Reading a nanobody interface on a DUF2141 protein

The surface covered by this nanobody, on a DUF2141 domain-containing protein from Pedobacter, consists of several strands and their neighbouring loops. It mixes aromatic and aliphatic side chains with charged ones, most of them acidic.

Target sequence: MKQIIKSIAIIIMVISLTNLKSFGQEALNIKVSNIKINSGKIIVEIYNAKNNWLKTPFRKVVLLTNQEVQTASFQVPYGNYAVTIYQDLNSNGETDMNFIGIPKEPVGFGNNYKPFGEPKYESCLIAFTATLKPQEIKLYKVF

Starting nanobody: QVQLVESGGGLVQPGRSLRLSCAASGYKLSEGPNAWYRQAPGKQRELVASINMLRKTKYADSVKGRFTISRDNGKNTVYLQMNSLKPEDTAVYYCNVGLKSYWGQGTQVTVSS

Structure prediction before any mutation:
Amino acid sequence: MKQIIKSIAIIIMVISLTNLKSFGQEALNIKVSNIKINSGKIIVEIYNAKNNWLKTPFRKVVLLTNQEVQTASFQVPYGNYAVTIYQDLNSNGETDMNFIGIPKEPVGFGNNYKPFGEPKYESCLIAFTATLKPQEIKLYKVF
Amino acid sequence: QVQLVESGGGLVQPGRSLRLSCAASGYKLSEGPNAWYRQAPGKQRELVASINMLRKTKYADSVKGRFTISRDNGKNTVYLQMNSLKPEDTAVYYCNVGLKSYWGQGTQVTVSS
């Protein structure tokens, strides 16, 4: 009797611990396409407040460039998130010996919005709900 | 017609600061990357700092932690704040926009005791 109660208590505690990470959090998945293969890294940022727009992202995910398509996954509550993506082509924390030039880095935004100039927060917003359709953002070069 | 006007250069002692400005007309700086380059006597022009449309910045290793690039979209002006200046920072500094399409005339920065 006591041994069975201890075993049940341990199982309940383990189940409780394994579920804490997902409480109030859902998977926001963003498929990123048109990646320049084998070139730097993909930076996917989401913002949950206009005051932080293009300053401090709420979350950031870094993706590899070994495929033309990658998926960013964010464990976040349902809510509104503005999405920005850029492909950081030159390993930007590391100087090539000459720092020769600035490549045209691909970008992407929520709703596949293509701004003239600096992107607007409201135009990049995605409403993350249980019924959100699959999100795909196709990178493009800014001219 | 695109015009870029650099200003803020001068002669300063080591350890001092300067702020360079590049005012643009005929081109919206927010539409693409903006950069500062420099060219010392007898050397090739080198990229110093860049800022893109997402306000992400990049720096040459020789200036990281000392220089800060920024952009004021309302004034259509890009800045280079240069702190803790060293003699090796002596160069003509150039504003560049549209990748390598448009250049300013340059502003001289001289760091000497």

Every structure and binding outcome here comes from computation, and none from experiment. Residues are numbered sequentially along each chain, without an antibody numbering scheme, and belong to the binder unless marked as the target's.

At the start, CDR1 touches target Ile102 and Glu118, CDR2 reaches target Tyr86, Phe109 and several acidic residues, and CDR3 rests against target Ile102 and Lys104. Each trial makes substitutions in the reference, the best design so far, and is compared with it. Only improvements are carried forward.

Problem 1. Would ordering N52Q+L54I give me a better binder than I have now?

Solution. No, a far worse one is predicted. Asn52 only grazes target Glu105, whereas its CDR2 neighbour Leu54 nestles against target Tyr86, Phe109 and Pro119. The variant has no reliable pose, so its contacts cannot be read. Isoleucine branches closer to the backbone and may fit poorly, though Gln52 could contribute.

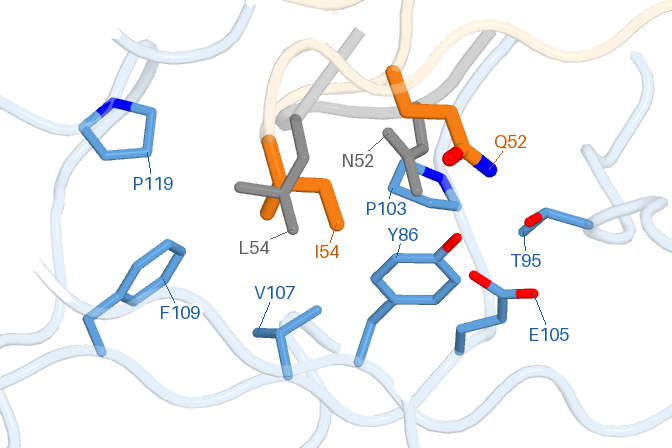
N52Q+L54I near target Tyr86, Glu105 and Phe109, with old side chains gray, new ones orange and target residues blue. In every panel, a dashed line is a polar contact in that particular model; only those that persist from model to model count as bonds in the text.

Problem 2. Does S30T+E31Q leave affinity intact?

Solution. Yes, predicted affinity is about the same. In CDR1, Thr30 lies against target Glu118 without Ser30's backbone hydrogen bond. Gln31 meets target Phe116 where Glu31 hardly engages, and Tyr37 gains contact with target Gly101. These changes may offset one another.

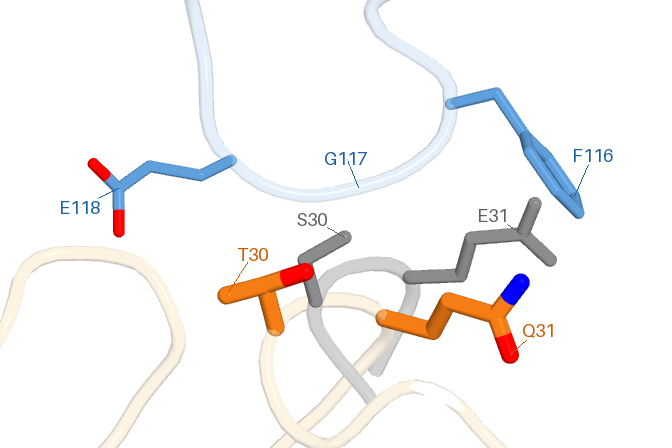
S30T+E31Q beside target Phe116, Gly117 and Glu118.

Problem 3. What does S30D+E31R do to affinity for the target?

Solution. It raises predicted affinity, and this design becomes the reference. Asp30 keeps the backbone hydrogen bond with target Glu118, adds another to that backbone, and fits against target Gly117 and Glu118. Arg31, like Glu31, only skims the surface. Either the closer fit or a positive charge near an acidic site could account for the gain.

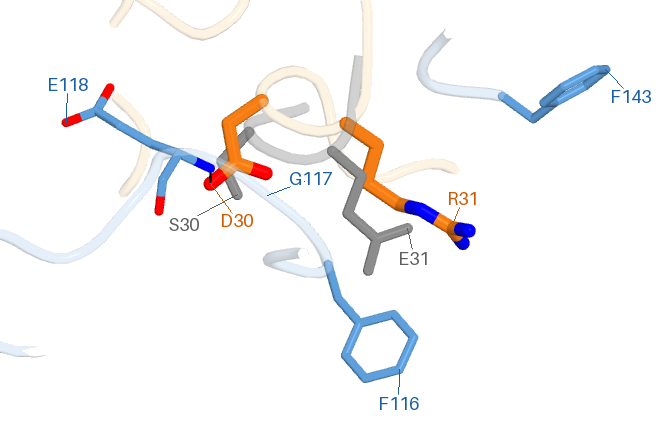
S30D+E31R with target Phe116, Gly117, Glu118 and Phe143.

Problem 4. Is D30T+L54V deleterious to binding?

Solution. Yes, severely so in the prediction. Asp30's hydrogen bonds and Leu54's hydrophobic contacts give way to an uncertain pose. Since threonine is tolerated in trial 2, suspicion falls on valine, which may be too short to span target Tyr86, Phe109 and Pro119.

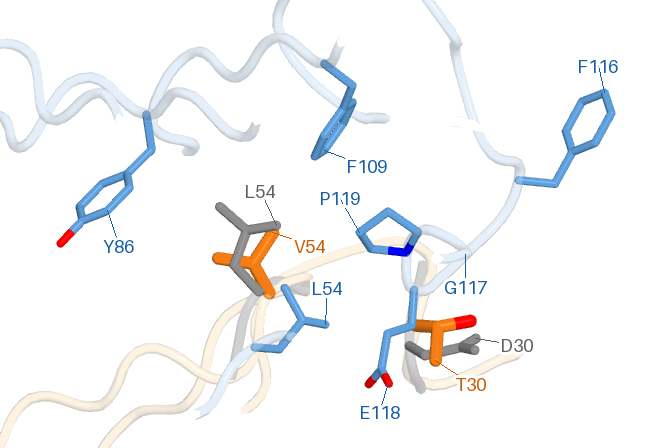
D30T+L54V laid onto the reference pose, near target Tyr86, Phe109 and Glu118.

Problem 5. Would L54R+R55E give me a better binder?

Solution. No, a much worse one is expected, with no dependable pose. Arg54 brings charge to a hydrophobic patch, while Glu55 replaces Arg55's salt bridge to target Glu118 with likely repulsion. Either could be enough.

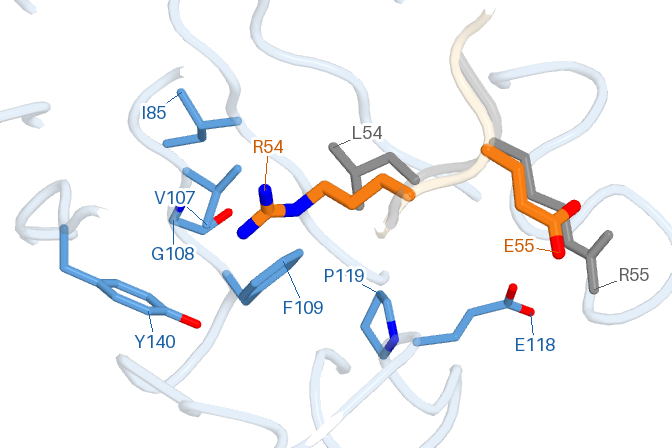
L54R+R55E laid onto the reference pose, near target Phe109, Glu118 and Pro119.

Problem 6. Does affinity survive R31L+L54P?

Solution. No, computed affinity drops sharply, and the binder cannot be placed reliably. Arg31 has only glancing contacts to lose. Proline seems the likelier cause, since it removes leucine's reach toward target Tyr86 and Phe109 and constrains the CDR2 backbone.

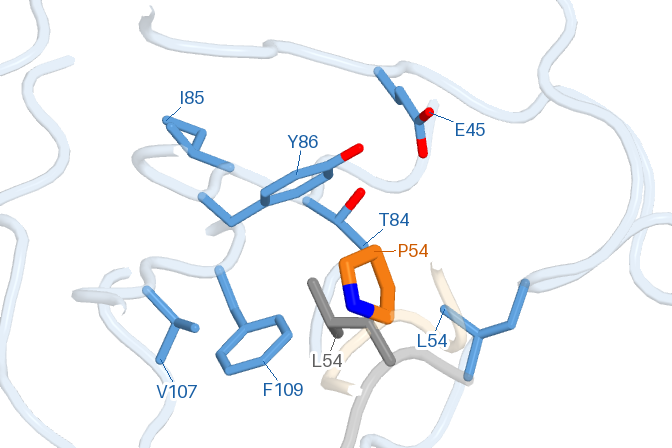
L54P among target Thr84, Tyr86 and Phe109.

Problem 7. What does D30E+G32F do to affinity?

Solution. It leaves predicted affinity about where it is. Glu30 retains only the backbone-to-backbone hydrogen bond with target Glu118. Phe32 reaches target Phe143, whereas Gly32 has no steady partner, and the pose shifts. The aromatic contact may repay what position 30 loses.

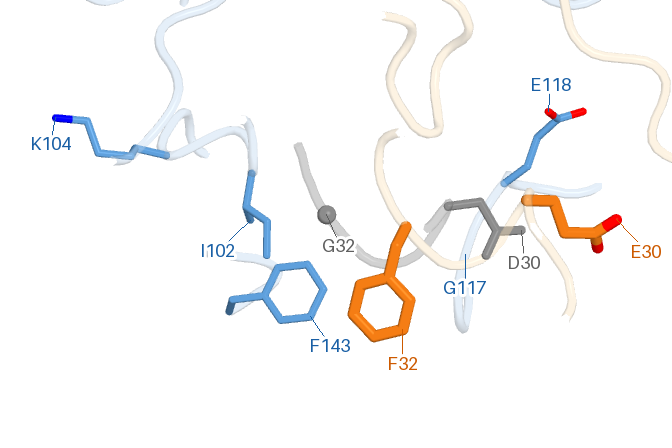
D30E+G32F beside target Gly117, Glu118 and Phe143.

Problem 8. Is D30I+G32L deleterious?

Solution. Yes, modelled binding is weaker. Ile30 still touches target Gly117 and Glu118 but loses the hydrogen bonds, while Leu32 gains target Phe143. Met53 trades target Gly117 for target Pro119, which Leu54 loses, and framework Arg71 loses its salt bridge to target Glu118. The lost polar contacts plausibly outweigh the new hydrophobic ones.

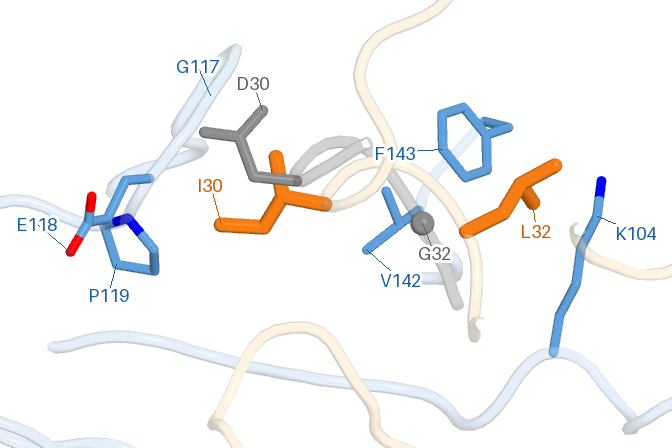
D30I+G32L with target Glu118, Pro119 and Phe143.

Problem 9. Would ordering L54Y+K56S get me a better binder?

Solution. No, the prediction is far worse and offers no trustworthy pose. Tyrosine may be too bulky for Leu54's place. Serine is uncharged and probably too short to replace Lys56, which forms a salt bridge with target Glu45 and lies along target Tyr86.

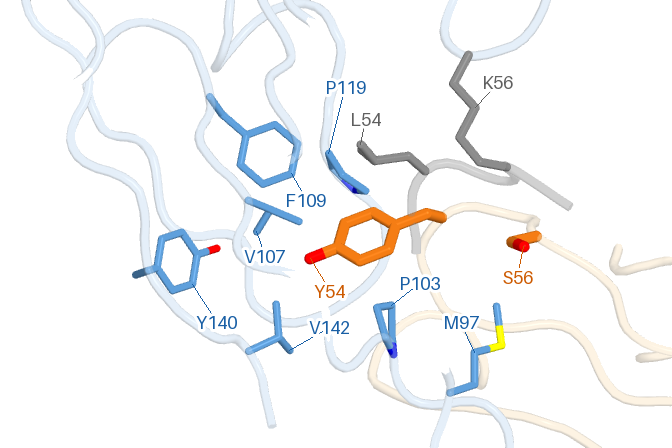
L54Y+K56S near target Val107, Phe109 and Pro119.

Problem 10. Does M53N+L99W leave affinity intact?

Solution. No, predicted affinity falls steeply, and the pose is unresolved. In the reference, Met53 contacts target Gly117 and Val142, and Leu99 in CDR3 contacts target Lys104 and Phe143. Polar asparagine may suit the first site poorly, or tryptophan may crowd the second.

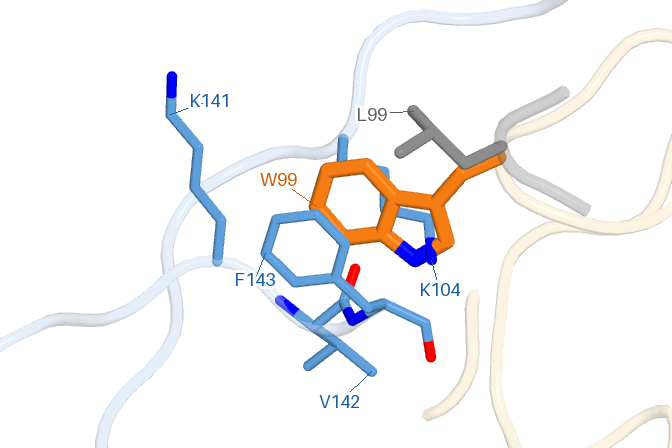
L99W laid onto the reference pose, beside target Lys104, Val142 and Phe143.

Problem 11. How does A35L+L54Q affect affinity?

Solution. It greatly reduces computed affinity, leaving no credible pose. Ala35 already touches target Ile102, so leucine may lack room. Glutamine puts a polar amide where Leu54 meets the target's aromatic rings, another possible cost.

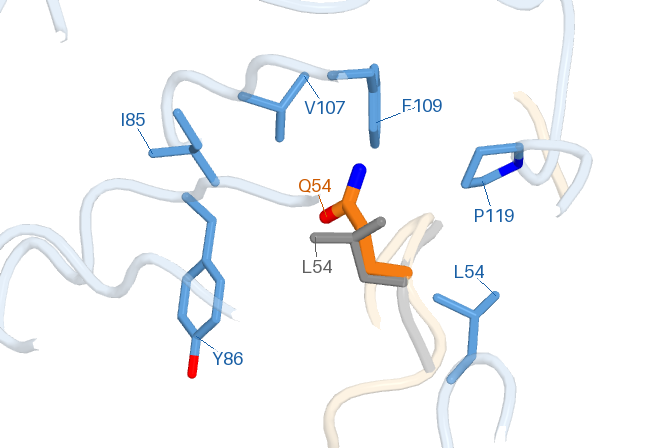
L54Q laid onto the reference pose, among target Tyr86, Phe109 and Pro119.

Problem 12. Is G32Y+R55A deleterious?

Solution. Yes, it is predicted to be highly deleterious, with no settled pose. Gly32 has no steady contact, and its position accepts a ring in trial 7. That points toward the removal of Arg55's salt bridge to target Glu118, without clearing tyrosine.

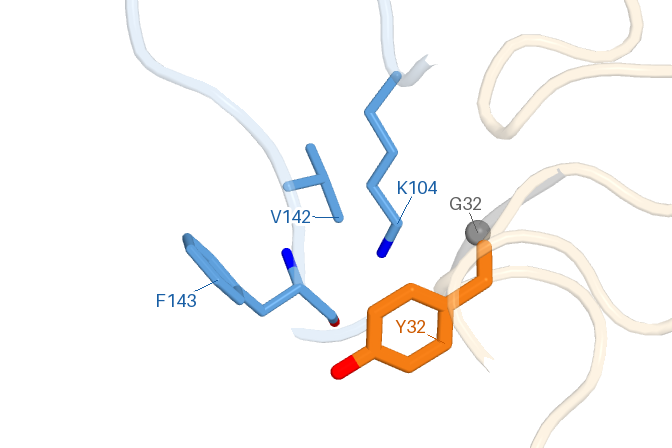
G32Y laid onto the reference pose, near target Lys104, Val142 and Phe143.

Problem 13. Would M53H+K56H make a better binder?

Solution. No, it is modelled as far worse, and its placement is uncertain. Histidine is rigid and mostly neutral, so it may reproduce neither Met53's flexible fit against target Val142 nor Lys56's salt bridge to target Glu45.

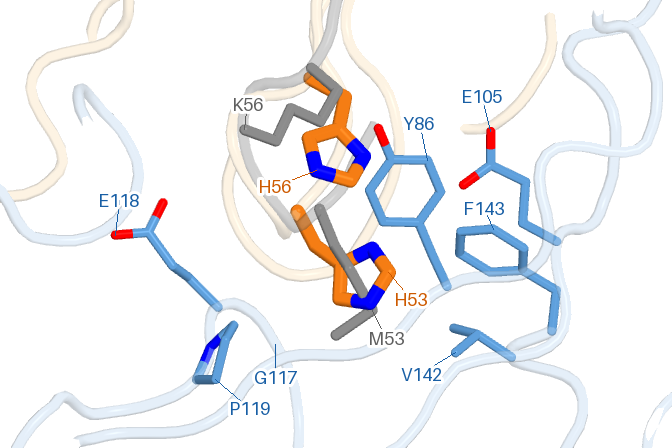
M53H+K56H with target Tyr86, Gly117 and Val142.

Problem 14. Does L54H+L99D preserve affinity?

Solution. No, expected affinity drops a long way, and no reliable pose emerges. Two hydrophobic contacts are at stake: Leu54 against target Tyr86 and Phe109, and Leu99 against target Phe143. Polar replacements probably suit these poorly, even with target Lys104 near the aspartate.

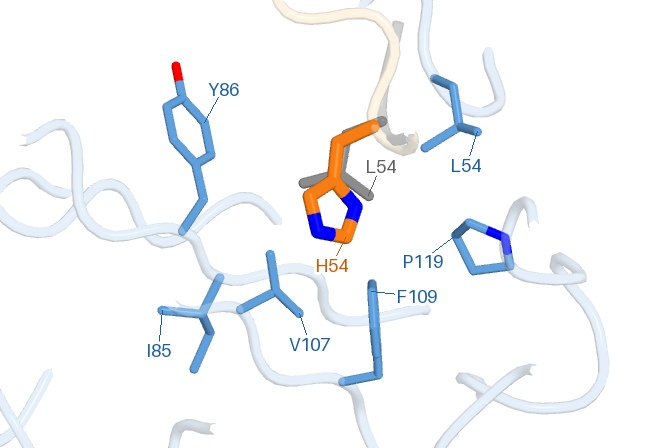
L54H laid onto the reference pose, among target Tyr86, Phe109 and Pro119.

Problem 15. What does K56Y+L99T do to affinity?

Solution. It lowers predicted affinity greatly, with the pose left in doubt. Tyrosine cannot form Lys56's salt bridge to target Glu45, and threonine offers less surface than Leu99 to target Lys104 and Phe143. The two effects cannot be separated.

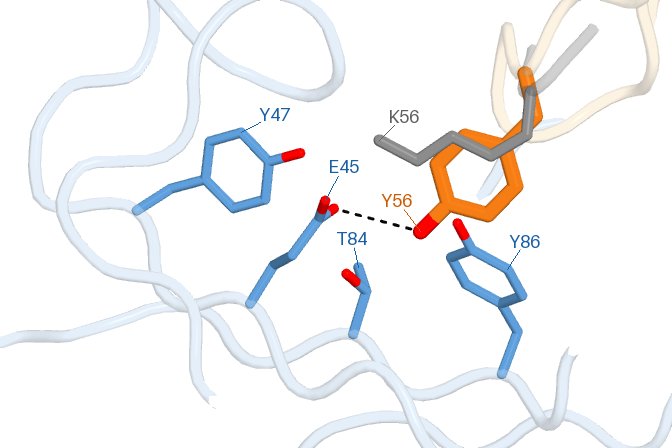
K56Y beside target Glu45, Tyr47 and Tyr86.

Problem 16. Is P33L+L99F deleterious?

Solution. No, it is predicted to be roughly neutral. Leu33 in CDR1 touches target Ile102 as proline does, while Phe99 keeps target Phe143 but loses target Lys104. At target Glu105, Asn52 gains a hydrogen bond and Lys58 loses its salt bridge. The exchanges appear to balance.

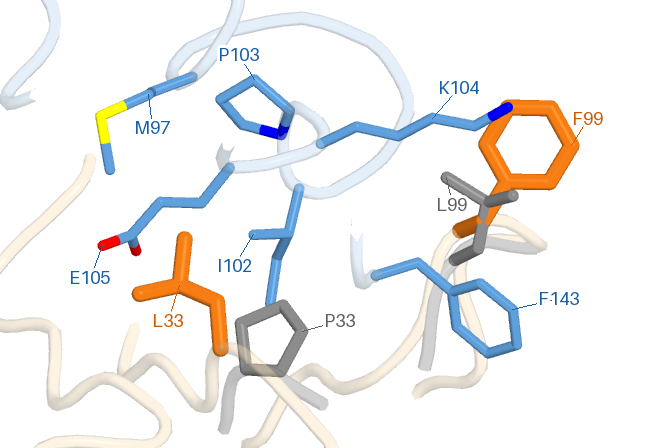
P33L+L99F near target Ile102, Lys104, Glu105 and Phe143.

Problem 17. Would ordering D30S+N34D give me a better binder?

Solution. Yes, a better one is predicted, and it becomes the reference, still carrying Arg31. Restoring Ser30 leaves only the backbone-to-backbone hydrogen bond with target Glu118. Also in CDR1, Asn34 brushes target Ile102, whereas Asp34 has no steady partner. These local contacts do not explain the gain. The effect may be indirect, since Leu54 now reaches target Thr84 and Leu99 reaches target Ile102.

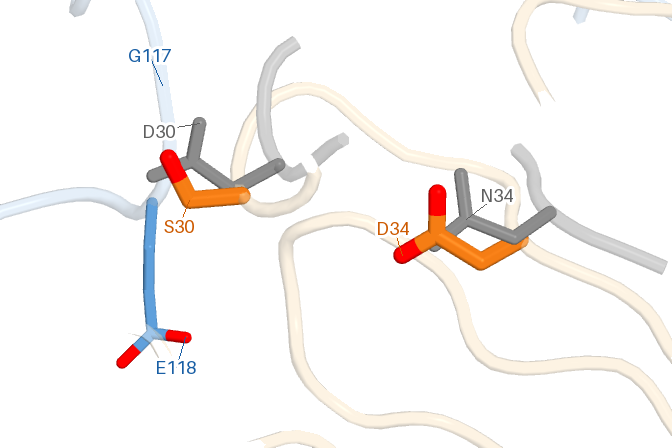
D30S+N34D with target Gly117 and Glu118.

Problem 18. Does L99Y+K100S leave affinity unchanged?

Solution. No, predicted affinity actually increases, and both substitutions join the reference. Tyr99 keeps leucine's contacts with target Ile102 and Lys104, adds target Phe143, and hydrogen-bonds to the backbone of target Pro103. Ser100 gives up Lys100's contact with target Ile100, while Arg31 settles against target Phe116 and Val142. Tyrosine's hydroxyl may supply what phenylalanine lacks in trial 16, although the accompanying substitutions differ.

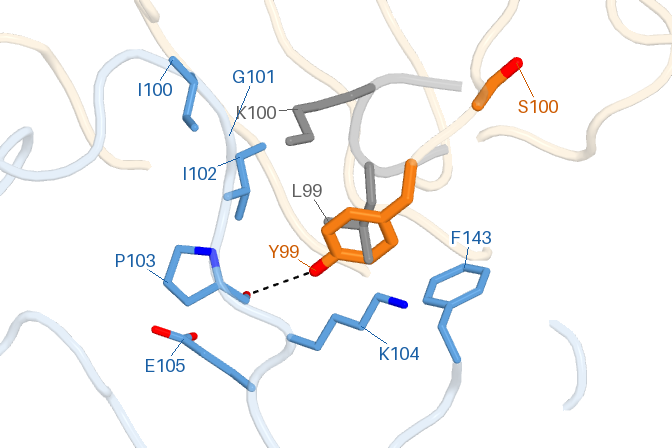
L99Y+K100S beside target Ile102, Pro103, Lys104 and Phe143.

The best design overall is that of trial 18. It carries E31R+N34D+L99Y+K100S and is predicted to bind far better than the start, with a confidently modelled interface.

Final nanobody: QVQLVESGGGLVQPGRSLRLSCAASGYKLSRGPDAWYRQAPGKQRELVASINMLRKTKYADSVKGRFTISRDNGKNTVYLQMNSLKPEDTAVYYCNVGYSSYWGQGTQVTVSS

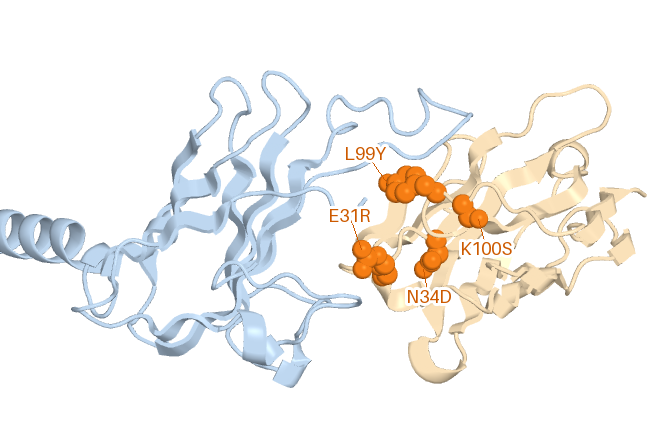
The final complex, with the target pale blue, the binder pale orange and side chains that differ from the start as orange spheres.

For this target, the predictions favor a hydrophobic centre in CDR2 bordered by positive charges. Leu54 sits against target Thr84, Tyr86, Phe109 and Pro119, with flexible Met53 alongside. Arg55 and Arg71 pair with target Glu118, Lys56 with target Glu45, and Lys58 with target Asp88 and Glu105. Every trial that alters positions 53 to 56 fares far worse, although none changes a single residue alone.

Around that centre, they favor tyrosine at 99, offering both a ring and a hydrogen bond, and arginine at 31, which in the final model bonds to the backbone of target Phe116 and Val142. Serine or aspartate suits position 30. Asp34 and Ser100 accompany gains without steady contacts of their own. The predictions argue against changing the shape or polarity of Leu54, making position 53 polar, removing the positive charge at 55 or 56, or pairing aliphatic side chains at 30 and 32.